# Mutating a minibinder against an HI0074 family nucleotidyltransferase subunit

The target is the HI0074 family nucleotidyltransferase substrate-binding subunit from an uncultured Acidaminococcus sp.

Target sequence: MKDLDNNRLEPLKTAFHQSLTCMQAALSMPLDEDGIVCDALFHRFRLTFDLSEKLLKAILDYEGIEAASPRSAIREAWKLHLITDAEKWLDMQQKRNLTAHTYNESTAREIYRLVKEEYYSLLEELDQRME

Starting minibinder sequence: SRRSRRRRRRRREIRKPIKRIMKENKKFQDAVDKFQSGSSDNSAGAADAFKELTKILMEEALKEGPESAKDADYFKLAAQNLVMDLLLRR

A model of the two together, with the target as the first chain:
């Protein structure tokens, strides 16, 4: 396996790891009545996911693999064993987009549950592979 | 809805002093310039920048009165988010 520590990838790995750490910290806080903690978590989730896309794209570029869309980037990352659950990654992308628009409380609750119970572990798995 | 309006207002009240400090405070702006011009590719440098810039925002925000102290945890969350955008969203 090629060395992934080159100077193009290392800043992205670092930014992704830092964003994920901040996301985990928000997940550990109890939710408040005004939704401030949930909104802060969703902000961190969007940033962490966006950094994961940049990181995966950069890895694919390093490997000489073309990925013209986020969807194809997920598929190619799965083929390289960088991620294990392509369907959940695609679902995560959809939910990331929902958090960027106005949402009601029931949608926020559902997405928060998914972030906490499913998406954080997907992102953590990628982070661990970058070590 | 009423809850939705209260949430938006509450969020604005927490973020407003932090955004003003980021825009207008020379101490903060000098710290940003120092970290962005001198440290771009180092994980230890990035973690230090995040902590230091957040610290400056919180110290300056607390000077602005009791409302900042009342909601310190929420101000810290907002400050961290804005510093993350500054340092990590490139």
């Amino acid at each position: 396996m090629k060395d992934l520590d080159n100077n193009r990838l290392e800043p992205l790995k670092t930014a992704f790891h830092q964003s994920l750490t901040c996301m985990q910290a928000a997940l550990s806080m109890p939710l408040d009545e005004d939704g401030i903690v949930c909104d802060a978590l969703f902000h961190r989730f969007r940033l962490t996911f966006d950094l994961s896309e940049k990181l995966l794209k950069a890895i694919l570029d390093y490997e000489g693999i073309e990925a013209a869309s986020p969807r194809s980037a997920i598929r190619e990352a799965w083929k390289l064993h960088l991620i294990t659950d392509a369907e959940k990654w695609l679902d995560m992308q959809q939910k990331r987009n929902l958090t960027a628009h106005t949402y009601n409380e029931s949608t926020a609750r559902e997405i928060y549950r998914l972030v906490k119970e499913e998406y954080y572990s997907l992102l953590e798995e990628l982070d661990q592979r970058m070590e | 809805s009423r809850r939705s309006r209260r949430r938006r207002r509450r969020r604005r009240e927490i973020r407003k002093p932090i955004k003003r400090i980021m825009k207008e405070n020379k101490k903060f702006q000098d710290a940003v310039d120092k970290f962005q011009s001198g440290s771009s590719d180092n994980s230890a440098g990035a973690a230090d920048a995040f902590k230091e810039l957040t610290k400056i925002l919180m110290e300056e925000a607390l000077k602005e009165g009791p409302e900042s102290a009342k909601d310190a945890d929420y101000f810290k969350l907002a400050a961290q988010n804005l510093v993350m955008d500054l340092l990590l969203r490139r």

Every structure and outcome here is a computational prediction, and none comes from a binding experiment.

Step 1. The mutation p.Arg90Tyr ranks far worse than the parent, the best design to date, which here is the starting sequence. Arg90, the binder's last residue, makes a backbone hydrogen bond to the target's Lys54, while tyrosine finds no lasting partner. Nearby, the binder's Leu88 leaves the target's Ala15 and Ser19 for Leu51. A backbone bond does not itself require arginine, so the side chain may matter by helping to position the end of the chain. Arg90 stays.

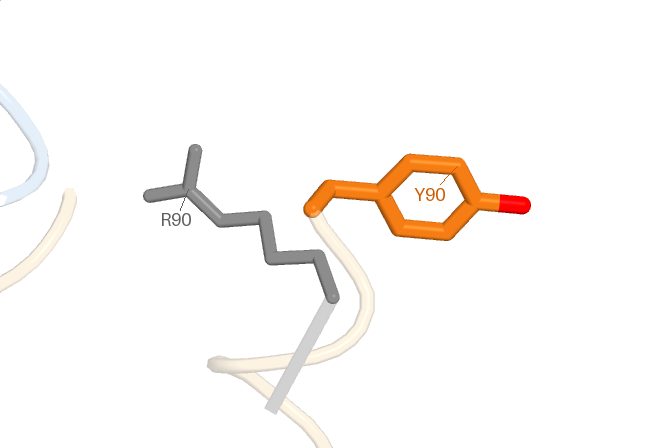
Close-up of p.Arg90Tyr with the old binder laid onto the new pose, the old side chain gray and the new one orange; target residues, blue in these close-ups, are too distant to be drawn here. The close-ups each come from a single predicted structure, whose polar contacts are dashed; the discussion ignores those that don't recur across predictions.

Step 2. With p.Arg3Phe, predicted binding is about the same. Arg3, near the start of the binder's first helix, rests against the target's Glu105 and forms a salt bridge with it. Phenylalanine gives up both interactions and makes no replacement. The bridge seems to be worth little, as is common for charge pairs exposed to water. The parent is kept.

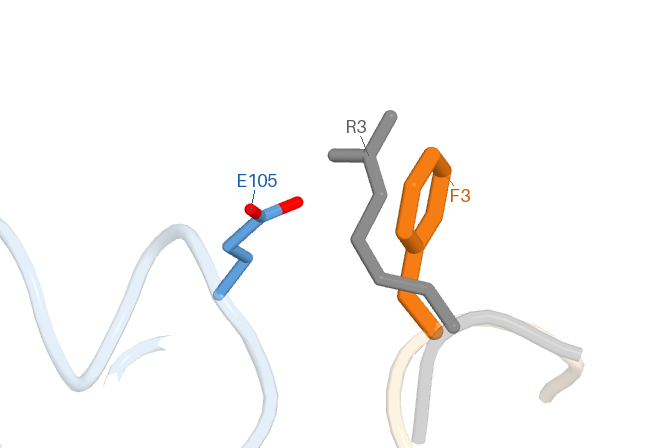
Close-up of p.Arg3Phe with the target's Glu105.

Step 3. The pair p.Tyr74Val + p.Gln80Tyr is predicted to bind far worse. Both positions lie in the binder's fourth helix, where Tyr74 leans on the target's Asp32 and Ile36 and Gln80 hydrogen-bonds to the target's Arg44. The variant cannot be placed reliably, so its contacts are unknown. Valine may be too short to replace the ring, or tyrosine too bulky to replace the amide. The effects cannot be separated, and both mutations are dropped.

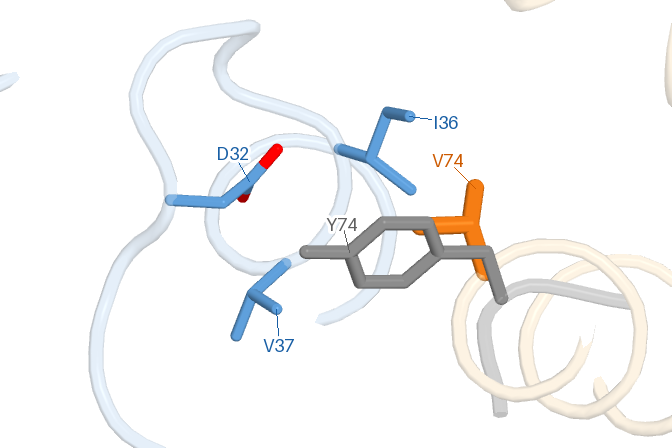
Close-up of p.Tyr74Val, with the variant laid onto the earlier design's pose, beside the target's Asp32, Ile36 and Val37.

Step 4. Combining p.Arg7Asn + p.Asn81Leu is predicted to weaken binding greatly. In the parent's first helix, Arg7 lies along the target's Asp34 and Gly35 and pairs with Asp39. In the fourth, Asn81 sits against the target's His43 and hydrogen-bonds to Arg44. No trustworthy pose emerges for the variant. Asparagine lacks arginine's charge and reach, and a leucine side chain cannot hydrogen-bond, so either could contribute. Neither is retained.

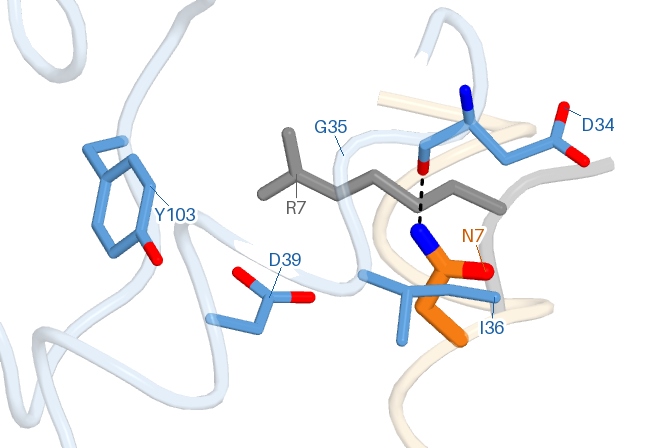
Close-up of p.Arg7Asn with the target's Asp34, Gly35, Ile36, Asp39 and Tyr103.

Step 5. The mutation p.Ala46Gly ranks level with the parent. Ala46, in the binder's third helix, only grazes the target's Gln18, and glycine does the same. The methyl group apparently adds little to the interface, and glycine's usual cost in a helix does not show in the ranking. With nothing gained, alanine remains.

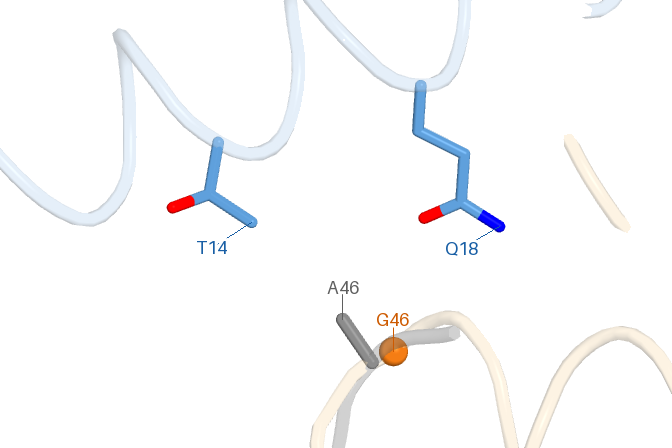
Close-up of p.Ala46Gly with the target's Thr14 and Gln18.

Step 6. Next, p.Ile14Thr is predicted to impair binding. The binder's Ile14, in the first helix, makes a hydrophobic contact with the target's Ile36, and threonine fails to hold it. Both side chains branch at the beta carbon, but threonine is shorter and carries a hydroxyl, which probably makes it a poor cover for a nonpolar surface. Isoleucine is kept.

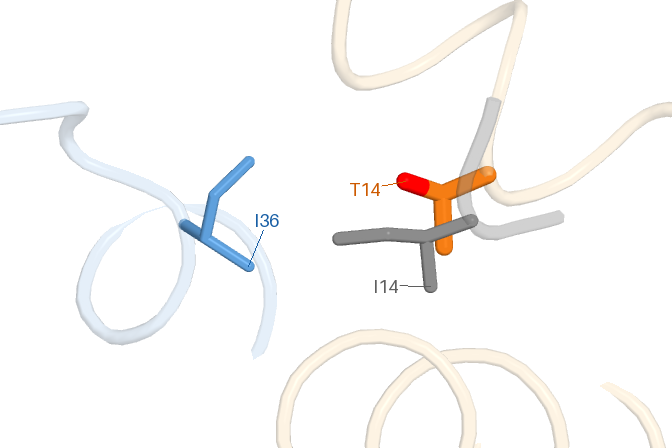
Close-up of p.Ile14Thr with the target's Ile36.

Step 7. The binder carrying p.Leu77Phe is predicted to bind much more weakly. Leu77, in the fourth helix, nestles among the target's Met29, Val37 and Ala40, with its backbone hydrogen-bonded to Arg44. Phenylalanine still meets Met29 and Ala40 and now presses against Arg44, but the Val37 contact and the backbone bond disappear. A new hydrogen bond from the binder's Tyr74 to the target's Asp32 does not make up for them. The site seems to select for shape, with a flat ring fitting poorly where branched leucine fits well. Leu77 stays.

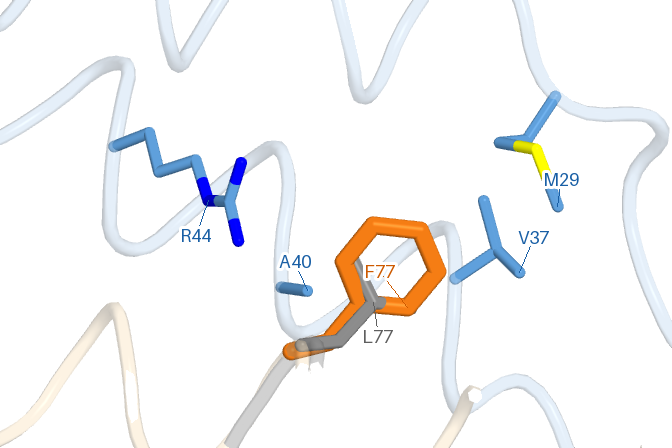
Close-up of p.Leu77Phe with the target's Met29, Val37, Ala40 and Arg44.

Step 8. Together, p.Asp41Ile + p.Asn81Gln rank far worse. Asp41 sits in a binder loop with no persistent hold on the target, whereas Asn81 engages the target's His43 and Arg44. The variant's placement is too uncertain to interpret. Glutamine keeps the amide but adds a carbon, which could misalign the hydrogen bond, while isoleucine could disturb the loop. Neither explanation is tested alone, and the parent carries on.

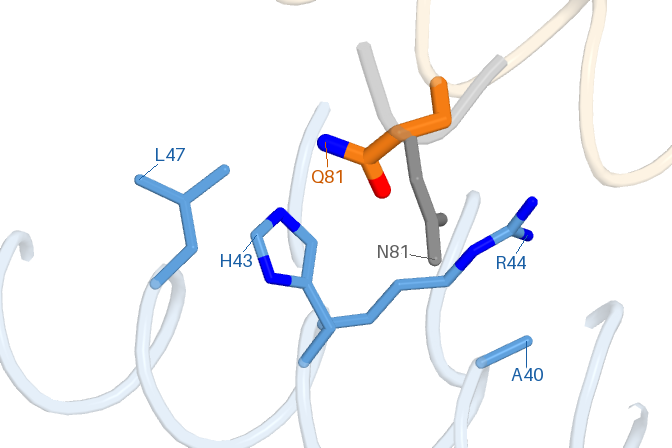
Close-up of p.Asn81Gln with the target's Ala40, His43, Arg44 and Leu47.

Step 9. On its own, p.Asn81Asp is predicted to bind worse. Aspartate keeps the contact with the target's His43 and turns the hydrogen bond with Arg44 into a salt bridge. That looks attractive, and the contacts alone do not explain the decline. One possibility is that stripping water from a charged group costs more than the bridge returns. Aspartate also lacks the amide's ability to donate a hydrogen bond. Asn81 is retained.

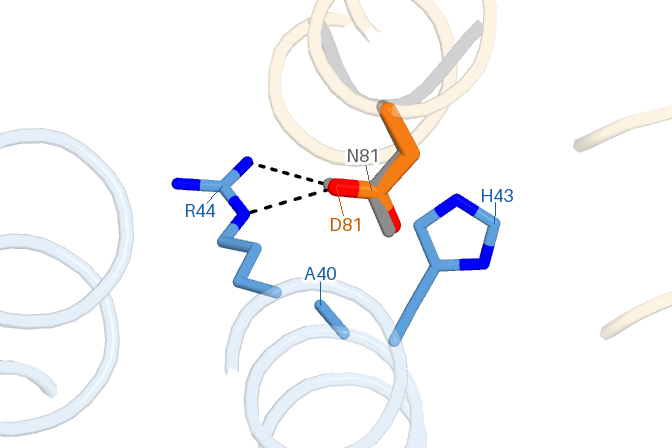
Close-up of p.Asn81Asp with the target's Ala40, His43 and Arg44.

Step 10. A large weakening of binding is predicted for p.Met84Ser. From the fourth helix, Met84 reaches in among the target's Ser19, Cys22, Arg44 and Leu47. Serine only brushes Cys22 and Leu47. Replacing a long nonpolar side chain with a small polar one likely leaves a gap in the middle of the interface, and the mutation is discarded.

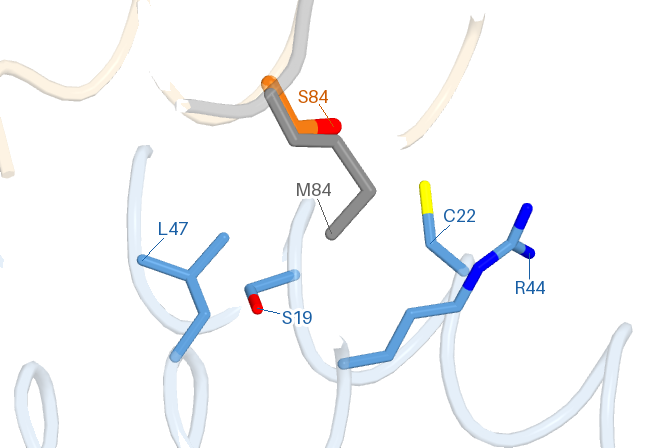
Close-up of p.Met84Ser with the target's Ser19, Cys22, Arg44 and Leu47.

Step 11. The combination p.Asp41Thr + p.Asn81Asp ranks worse than the parent. Threonine in the binder's loop stays clear of the target, as aspartate did, and Asp81 again touches the target's His43 and bridges to Arg44. The first helix also loosens: Arg6 and Arg11 lose their salt bridges to the target's Asp34 and Asp39, respectively, and Arg10 no longer rests on Asp34. The outcome resembles that of p.Asn81Asp alone, so the threonine offers no evident rescue. Both mutations are left behind.

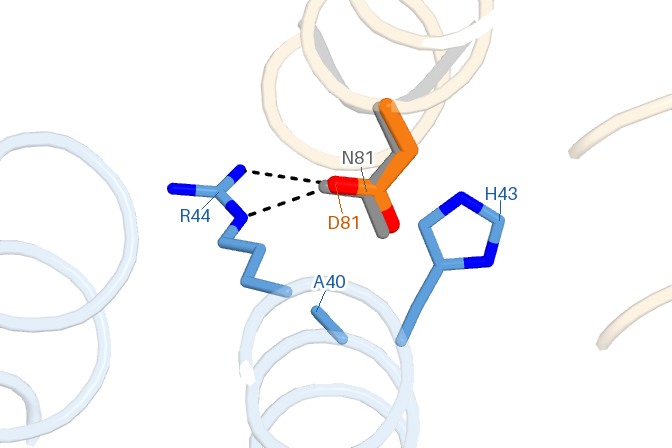
Close-up of p.Asn81Asp with the target's Ala40, His43 and Arg44.

Step 12. The double mutation p.Asp85Arg + p.Arg90Glu is predicted to impair binding severely. In the parent, Asp85 of the fourth helix hydrogen-bonds to the target's His43, and the terminal Arg90 holds the target's Lys54 through a backbone bond. Both charges are reversed, and the variant settles into no dependable pose. Glutamate near a lysine might seem a good match, but any benefit is invisible here, and the loss cannot be assigned to either mutation. The parent stands.

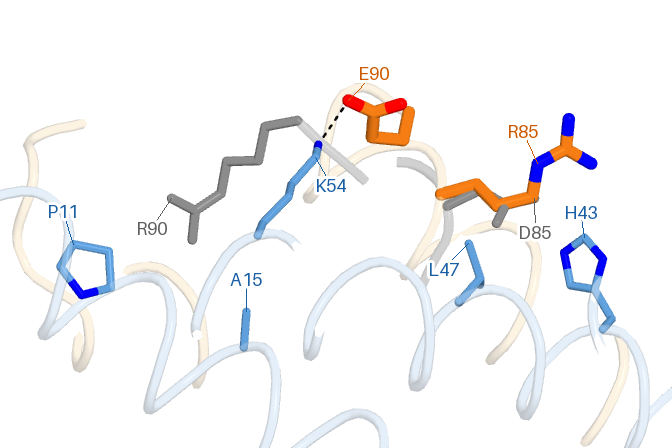
Close-up of p.Asp85Arg + p.Arg90Glu with the target's Pro11, Ala15, His43, Leu47 and Lys54.

Step 13. With p.Ser43Arg, the design is predicted to bind more tightly. Ser43, in the binder's third helix, scarcely reaches the target's Thr14. Arginine extends along the target's His17, hydrogen-bonds to it, and forms salt bridges with Asp127 and Glu131. Its length and charge appear to recruit an acidic patch that serine could not reach. Elsewhere, the binder's Arg3 gains a hydrogen bond to the backbone of the target's Glu33, while Arg10 stops resting on Asp34. This variant becomes the parent.

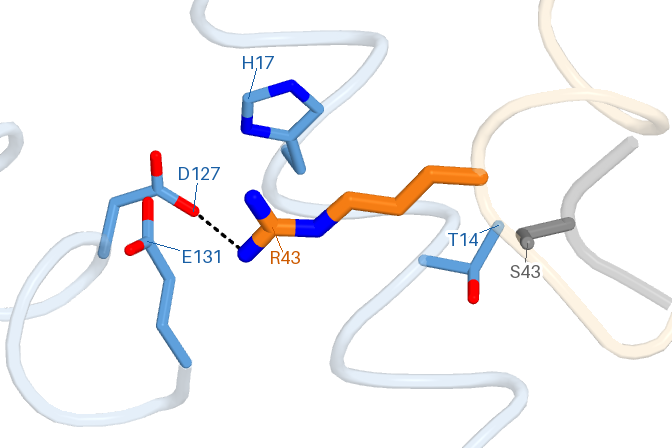
Close-up of p.Ser43Arg with the target's Thr14, His17, Asp127 and Glu131.

Step 14. Introducing p.Ser40Asn leaves predicted binding essentially unchanged. Neither serine nor asparagine at this binder loop position keeps in touch with the target. Some distant contacts shift: the binder's Arg11 settles against the target's Asp39, Arg3 lets go of Glu105, and Arg7 leaves Gly35. The steady ranking suggests that these first-helix contacts can be traded at little cost. Ser40 is kept.

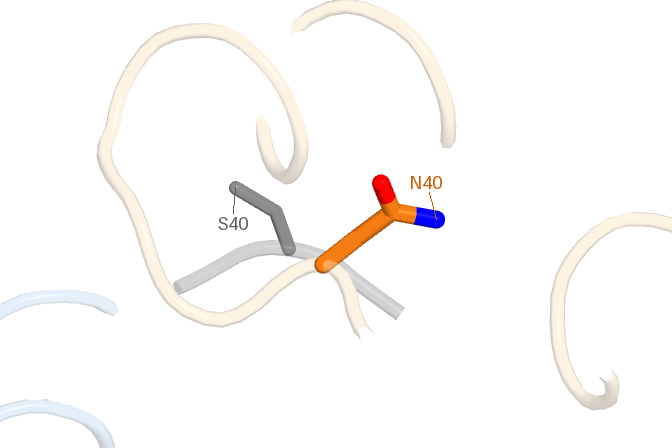
Close-up of p.Ser40Asn, with no target residue near enough to be drawn.

Step 15. The pair p.Arg7Ala + p.Ala46Met is predicted to improve binding. In the first helix, alanine keeps Arg7's contact with the target's Asp34 but gives up Gly35. In the third, methionine lies firmly against the target's Thr14 and Gln18, which Ala46 only skimmed. The binder's Arg11 also comes to rest on the target's Asp39, and Arg3 draws back from Glu105. Filling the space at position 46 is a plausible source of the gain, and fits the indifference between alanine and glycine there, but neither mutation is tested alone. Both pass into the new parent.

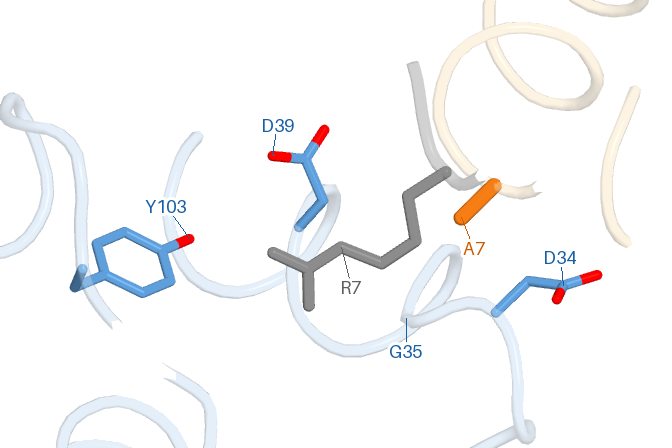
Close-up of p.Arg7Ala with the target's Asp34, Gly35, Asp39 and Tyr103.

Step 16. Applying p.Ala7Arg + p.Tyr74Asp gives a design that ranks far worse. In the parent, Ala7 touches the target's Asp34, and Tyr74 covers the target's Asp32 and Ile36. The variant has no reliable binding position. Because earlier designs accommodate Arg7, suspicion falls on Asp74, which removes the ring from Ile36 and could put a negative charge beside Asp32. That remains an inference, and both mutations are rejected.

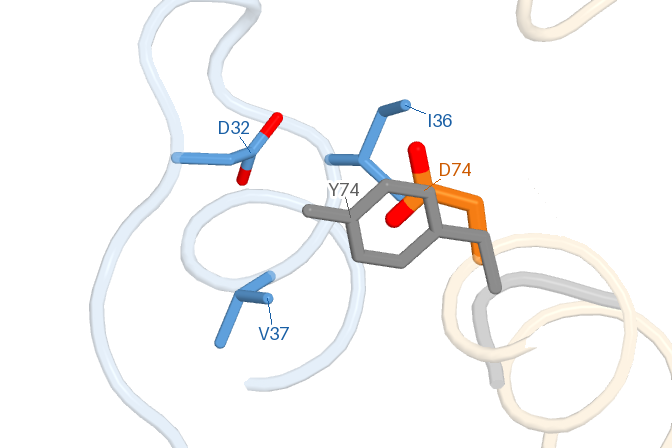
Close-up of p.Tyr74Asp, with the variant laid onto the earlier design's pose, beside the target's Asp32, Ile36 and Val37.

Step 17. The mutation p.Met84Leu is predicted to bind about as well as the parent. Leucine keeps methionine's contacts with the target's Cys22, Arg44 and Leu47, though not Ser19. The binder's Leu88 picks up the target's Leu51, and its Arg43 loses the hydrogen bond to the target's His17. Set beside the serine result, this suggests that position 84 needs nonpolar bulk rather than methionine in particular. Met84 stays.

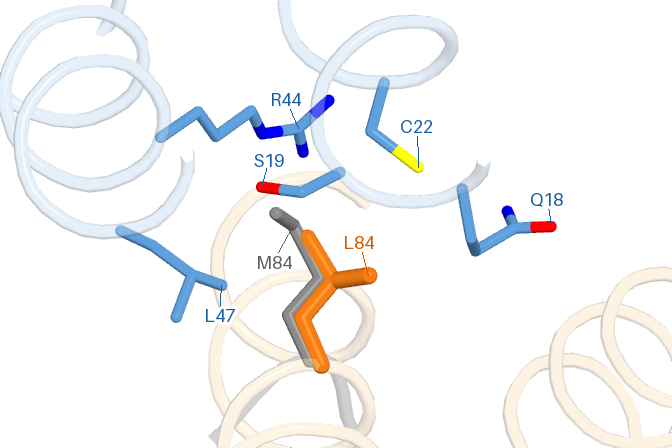
Close-up of p.Met84Leu with the target's Gln18, Ser19, Cys22, Arg44 and Leu47.

The best design overall is the one from step 15, carrying p.Arg7Ala + p.Ser43Arg + p.Ala46Met. It ranks far better than the starting design, and its interface is predicted with confidence.

Final sequence: SRRSRRARRRRREIRKPIKRIMKENKKFQDAVDKFQSGSSDNRAGMADAFKELTKILMEEALKEGPESAKDADYFKLAAQNLVMDLLLRR

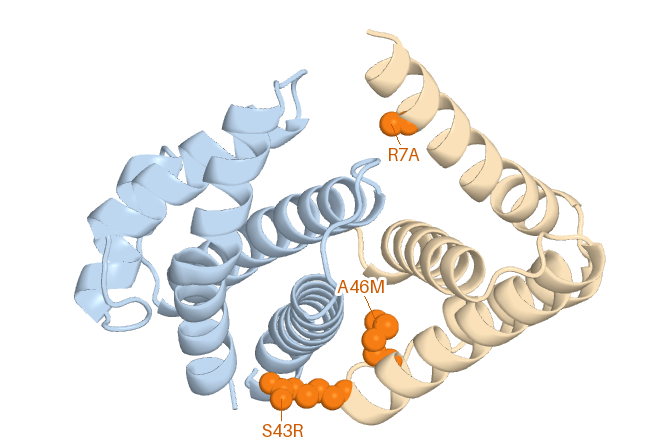
The whole final complex, with the target pale blue, the binder pale orange and the side chains that differ from the start shown as orange spheres.

Against this target, the predictions favor a closely fitted fourth helix. Binder position 77 suits leucine, set among the target's Met29, Val37 and Ala40, and position 84 suits methionine or leucine against Cys22, Arg44 and Leu47. At position 81, neutral asparagine is preferred to aspartate. In the final model it bonds to the target's Arg44 and also to the backbone of Ala40, a role that needs a hydrogen-bond donor. The binder's Tyr74, Gln80 and Asp85 look worth preserving, although they are only ever changed in pairs of mutations.

Around that core, the predictions favor long side chains on the third helix: arginine at 43 to reach the target's His17, Asp127 and Glu131 and, less certainly, methionine at 46 against Thr14 and Gln18. They also prefer isoleucine to threonine at binder position 14, and arginine at 90 near the target's Lys54. The binder's Arg6, Arg10 and Arg11 line the target's stretch from Asp34 to Asp39, while positions 3 and 40 tolerate the substitutions tried. The things to avoid, by these predictions, are an aromatic ring at 77 or 90, a small polar residue at 14 or 84, and a negative charge at 81, even though it offers a salt bridge.